Biochemist: A phenylalanine on a strand, flanked by acidic residues, marks our site on the SWIM zinc finger family protein from Acinetobacter johnsonii.

The target sequence: MSSLINFLSRFSNATLQRSLSYAKHIDRETIEFFEENDDVTMYAQIEGTDYYDTAITYNLKKDRLIDDDCTCPVGYNCKHAAALARLFFQEYRQEFQQRYADSQS

The starting nanobody: QVQLVESGGGLVRTGGSLRLSCAASGSIYHRGRRKWYRQAPGLQREWIATIGLGRRRKYASSVEGRFTGSRENEETVYLYLNNLEPEDTAVYYCEVVNFLLGVSYWGQGTQVTVSS

This is the structural model for those sequences.
Amino acid sequence: MSSLINFLSRFSNATLQRSLSYAKHIDRETIEFFEENDDVTMYAQIEGTDYYDTAITYNLKKDRLIDDDCTCPVGYNCKHAAALARLFFQEYRQEFQQRYADSQS
Amino acid sequence: QVQLVESGGGLVRTGGSLRLSCAASGSIYHRGRRKWYRQAPGLQREWIATIGLGRRRKYASSVEGRFTGSRENEETVYLYLNNLEPEDTAVYYCEVVNFLLGVSYWGQGTQVTVSS
Repeated sequence: MSSLINFLSRFSNATLQRSLSYAKHIDRETIEFFEENDDVTMYAQIEGTDYYDTAITYNLKKDRLIDDDCTCPVGYNCKHAAALARLFFQEYRQEFQQRYADSQS
Repeated sequence: QVQLVESGGGLVRTGGSLRLSCAASGSIYHRGRRKWYRQAPGLQREWIATIGLGRRRKYASSVEGRFTGSRENEETVYLYLNNLEPEDTAVYYCEVVNFLLGVSYWGQGTQVTVSS
């Protein structure tokens, strides 16, 4: 079973620290999922200086993040993507894993 | 109504360059990724590039370093094809992935022909 620390290991410690304040800035009404093959992409808008479009891609088979993207000046591996990834792990990952396991039987 | 149009293909000599365009009109949304594929005669469609929501760009190893993607605005992306080789001859397709609707849209393709 993956831990949150391992799940977020693609982000630097500094990025993870800066991401902590962004959980409440994720516009949860904009959350959408796009599934393709074994990949799940989670999208949301996140409020910073402006509103940023942020996406993370999670691979069901590897049970880990494989990509991220954001319209902020950093572009990827940013605090917005880290915040979205934390939310995914905490609230969505287990549901996707359960559905994936069921589809494999 | 949703429309997605690729353009900019043509005939070019080995070593030449082209700029392909992928324009989305109608209700297609800017919040999607743009992916480029190509299909040579008798072969399966091959992914070659992904132009992300912002600055993220990904390329297949066969084209990395020669092809560059850019986003002009929410509707239009480009694929710059440099140092073209005869093996790059194919119909080039653009896909827009619409996250809001959970679907994707494809264009009809644009032909690129690279002569020796």

Structural biologist: Every structure and outcome we discuss is computed, not measured. Numbering is sequential along each chain, without an antibody scheme. Initially, the binder's CDR3 meets that phenylalanine, target F34, while CDR2 lies against target D67 and D69. Mutations are always in the binder, and each trial is compared with the reference, the best design so far.

Biochemist: What happens with G54→K, R55→S and F99→D?

Structural biologist: The calculation disfavors them. No reliable pose emerges. F99, in CDR3, originally packs against target F34, T41 and Y43, a surface probably ill suited to aspartate, though either CDR2 mutation could also contribute.

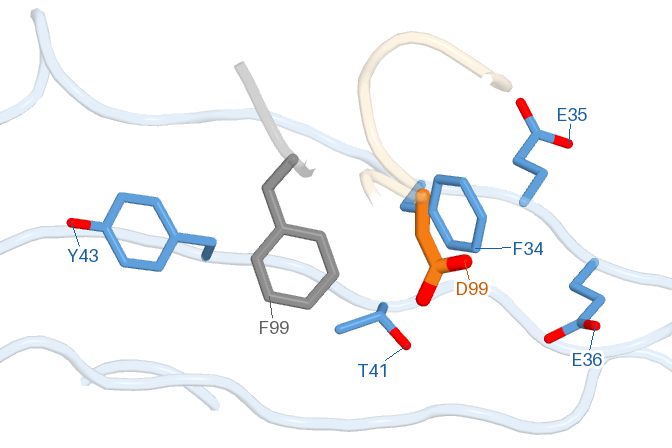
F99→D overlaid on the earlier pose near target F34, T41 and Y43, with the old side chain gray, the new orange and the target blue. Only one of the repeated predictions is pictured each time, with dashes for its possible hydrogen bonds; some don't hold up in repeat predictions, and the text doesn't count them.

Biochemist: And L53→G, R55→K and F99→L?

Structural biologist: These are also disfavored, with the placement uncertain. Glycine removes the side chain that rests on target D53 and D69, and leucine removes an aromatic ring; either could matter.

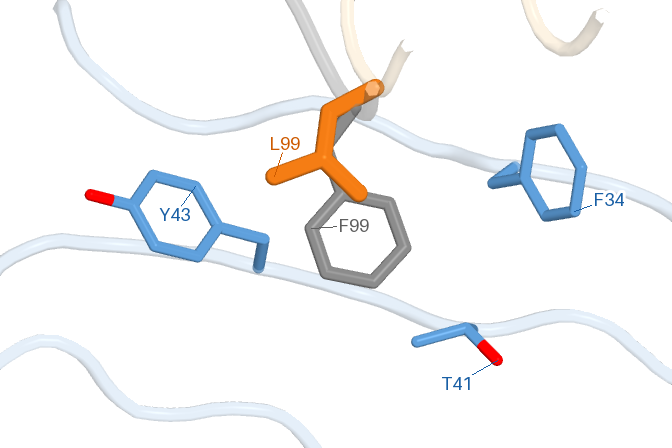
F99→L overlaid on the earlier pose beside target F34, T41 and Y43.

Biochemist: How about L53→M with L100→R?

Structural biologist: The pair is favored and becomes the reference. M53 keeps leucine's packing and its backbone hydrogen bond to target D69, and also reaches target Y43, T54 and A55, plausibly because methionine is longer and flexible. Position 100 only grazes target E32, before and after.

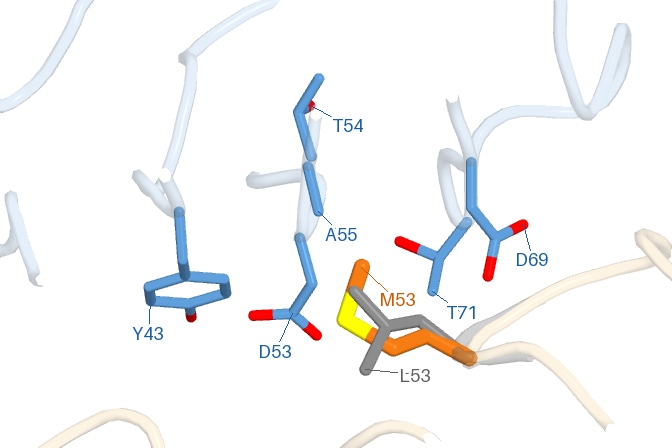
L53→M among target Y43, D53, T54, A55 and D69.

Biochemist: F99→N and V103→A?

Structural biologist: The calculation disfavors this pair. It finds no convincing pose. V103 hardly touches target F34, so losing the ring at 99 seems the likelier cause.

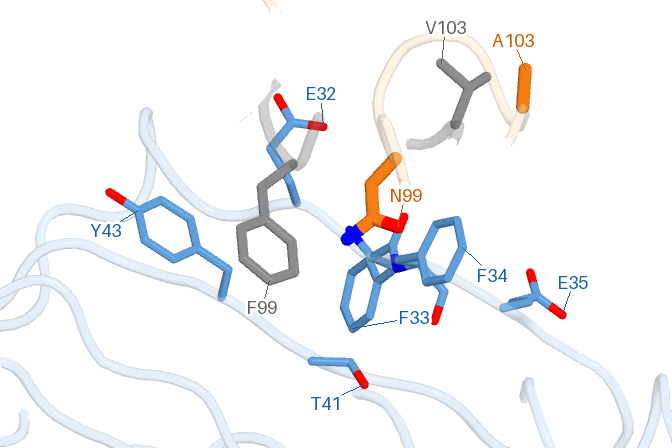
F99→N and V103→A overlaid on the earlier pose near target F34, T41 and Y43.

Biochemist: What about G54→S, R100→H and G102→Y?

Structural biologist: Disfavored, and again without a dependable pose. In the reference, G54's backbone hydrogen-bonds to target D69 and G102 skims target F33 and F34, where tyrosine might be too bulky.

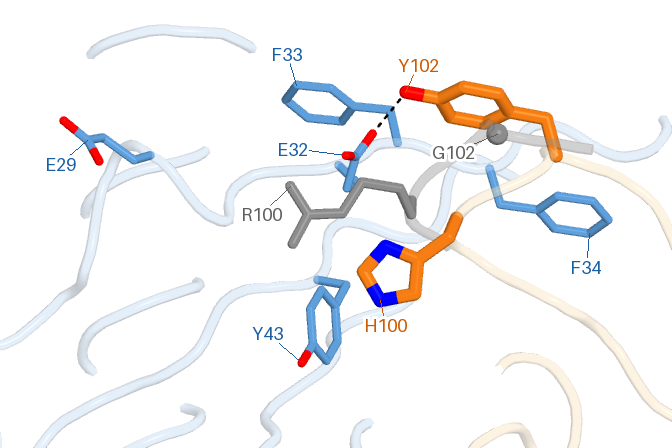
R100→H and G102→Y near target E32, F33 and F34.

Biochemist: Suppose we take R31→M, R33→K and G102→E.

Structural biologist: That combination is disfavored. In CDR1, position 31 loses its packing on target T71, and neither M31 nor K33 holds a steady contact. Binder S104 leaves target F34 too, and new contacts between binder H30 and target Y43 apparently don't compensate.

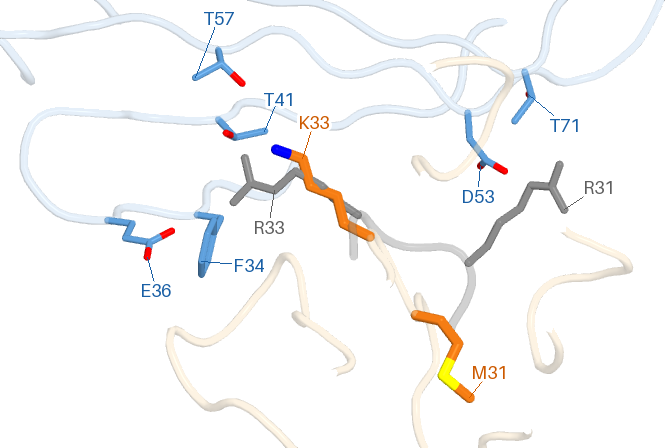
R33→K and R31→M with target F34, E36, D53 and T71.

Biochemist: G54→D, V97→T and R100→P?

Structural biologist: The calculation strongly disfavors them. With no trustworthy pose, I can only infer causes: aspartate may repel target D69, threonine puts a hydroxyl where valine packs on target F34, and proline constrains CDR3.

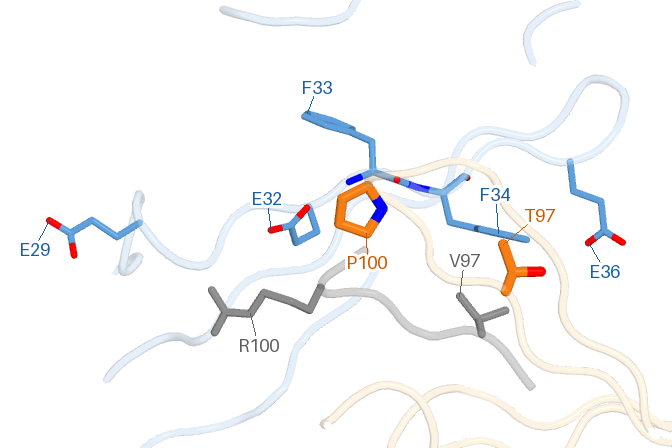
R100→P and V97→T overlaid on the earlier pose near target E32, F34 and E36.

Biochemist: And R100→W with G102→L?

Structural biologist: Strongly disfavored as well, leaving the pose unresolved. Both original residues merely brush the target's E32–F34 stretch, so two bulky hydrophobic replacements may crowd it or reshape the loop.

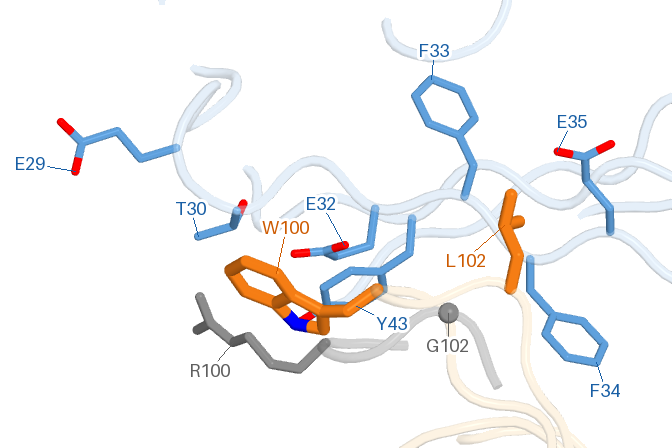
R100→W and G102→L overlaid on the earlier pose beside target E32, F33 and F34.

Biochemist: What do Y29→V, V97→I and F99→Y do?

Structural biologist: The calculation favors them, giving a new reference. I97 still packs on target F34, while Y99 keeps the ring's contacts and adds target A55. Binder R33 gains a salt bridge to target D67, and position 29 makes no steady contact either way. Slightly larger side chains may fit this patch better, but no mutation is isolated.

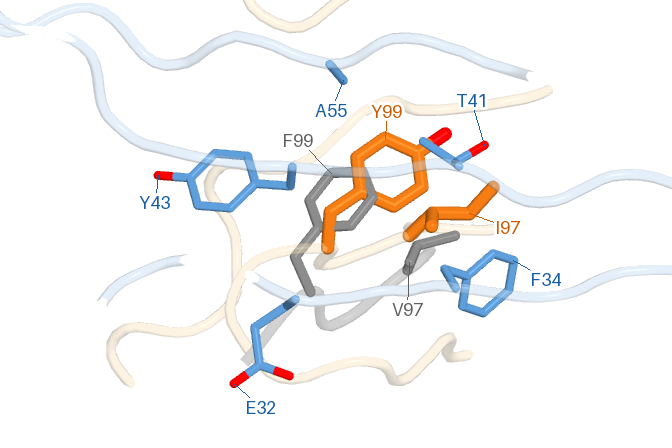
F99→Y and V97→I against target F34, T41, Y43 and A55.

Biochemist: R55→L and S104→R?

Structural biologist: This trial is disfavored. L55, like arginine, barely reaches target P73. R104 trades packing on target F34 for a salt bridge to target E36, while binder R33 loses its bridge to target D67. One new ion pair seemingly cannot cover those losses.

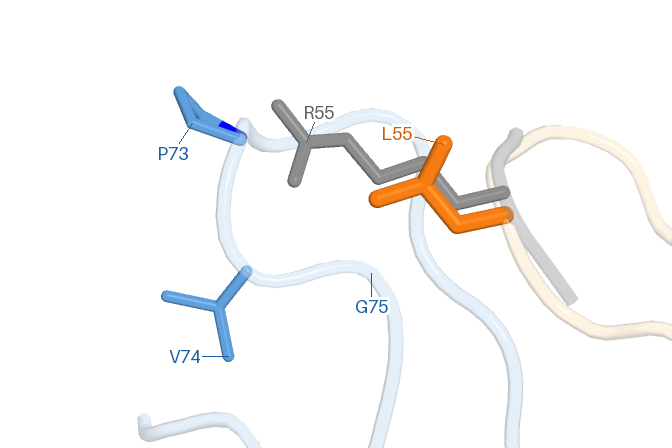
R55→L beside target P73, V74 and G75.

Biochemist: How do R34→V, R55→K and K58→E fare?

Structural biologist: They are favored and carried forward. K55 packs on target P73 and hydrogen-bonds to its backbone. Binder R31 gains a salt bridge to target D53, and binder R56 a hydrogen bond to target D68's backbone. Position 34 has no steady contact. Yet E58 replaces a salt bridge to target D67 with like charges, and binder K35 loses its bridge to target E36, so contacts explain this only partly.

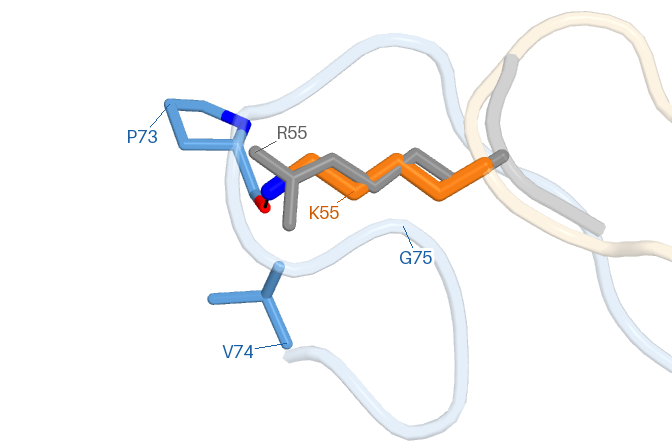
R55→K beside target P73, V74 and G75.

Biochemist: G102→A alone?

Structural biologist: The calculation favors it, so it joins the reference. Glycine grazes target F34; alanine lightly touches target E32 and F33 too. A methyl may fill a little space or steady CDR3, whereas tyrosine, glutamate and leucine here appear only in disfavored combinations.

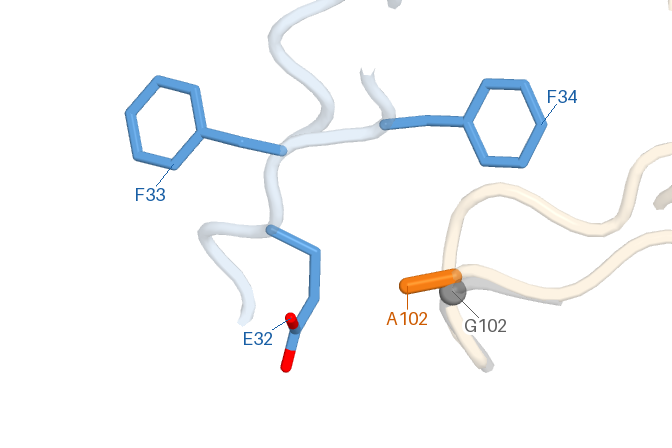
G102→A next to target E32, F33 and F34.

Biochemist: G32→S, R33→K and V103→A?

Structural biologist: The calculation is essentially indifferent, so the reference stays. R33 bridges target D67 and D69, whereas K33 keeps only the former. Binder R100 gains a bridge to target D53, perhaps compensating. Positions 32 and 103 remain peripheral.

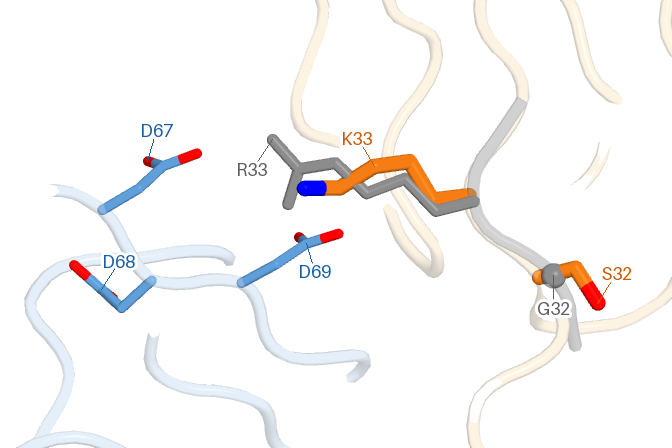
R33→K and G32→S near target D67, D68 and D69.

Biochemist: What about R31→L, R33→K and G54→S?

Structural biologist: Together they are disfavored. L31 cannot keep the salt bridge to target D53, and K33 now holds neither of arginine's bridges. S54 hydrogen-bonds to target D69 and binder R100 picks up target D53, but the CDR1 losses probably weigh more.

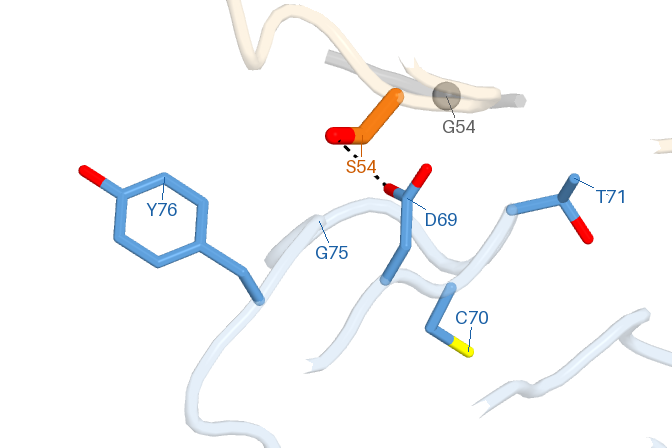
G54→S near target D69, T71 and G75.

Biochemist: And G54→S, R56→Y and Y99→H?

Structural biologist: These are strongly disfavored. Y56 still packs on target Y76 but gives up the salt bridge to target D67 and the hydrogen bond to target D68. Both H99 and binder I97 lose target F34. Although S54 finds target T71, both ends of the interface appear weakened.

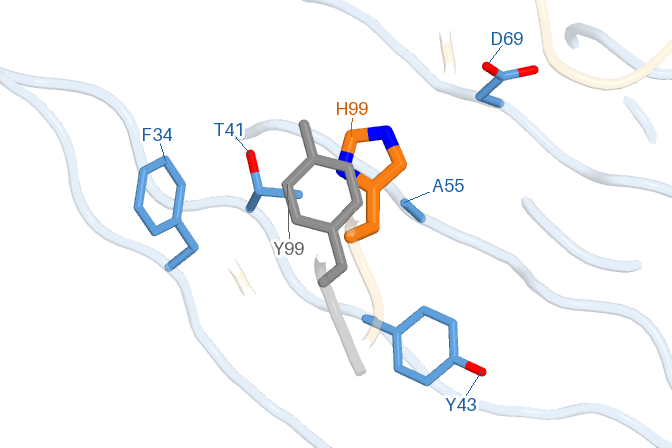
Y99→H with target F34, T41, Y43 and A55.

Biochemist: E58→I, I97→G and S104→V?

Structural biologist: The calculation disfavors the set. I58 removes the like-charge pairing with target D67 and V104 keeps packing on target F34, but G97 barely reaches that ring. Binder R33 also abandons target D67 and D69 for target F34 and E36, perhaps drawn into the space isoleucine leaves.

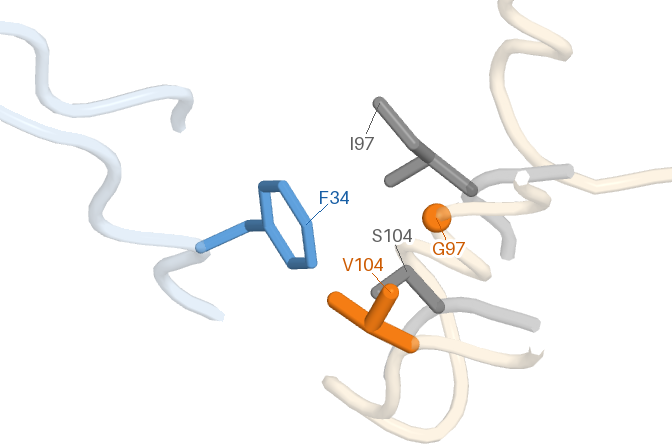
S104→V and I97→G around target F34.

Biochemist: Which design is best overall?

Structural biologist: The reference that gains G102→A. It is strongly favored over the start, with moderate confidence in its predicted interface.

Its sequence: QVQLVESGGGLVRTGGSLRLSCAASGSIVHRGRVKWYRQAPGLQREWIATIGMGKRREYASSVEGRFTGSRENEETVYLYLNNLEPEDTAVYYCEVINYRLAVSYWGQGTQVTVSS

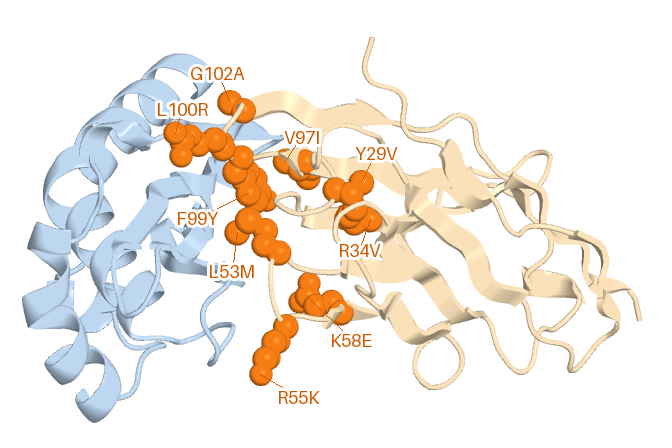
The final complex, with the target pale blue, the binder pale orange and side chains differing from the start as orange spheres.

Biochemist: So what does this target want?

Structural biologist: The predictions favor covering target F34, T41, Y43 and A55 with CDR3: isoleucine at 97, tyrosine at 99 and small residues at 102 and 104. For target D53, D67 and D69, they favor arginines at binder 31, 33 and 56, with methionine packing at 53. Lysine at binder 55 suits target P73.

They lean against replacing glycine 54, bulk at 102, shrinking 97, exchanging the phenylalanine or tyrosine at 99 for something smaller, and removing several of those arginines together. Only alanine at 102 is tested alone, so the other preferences are inferred from combinations.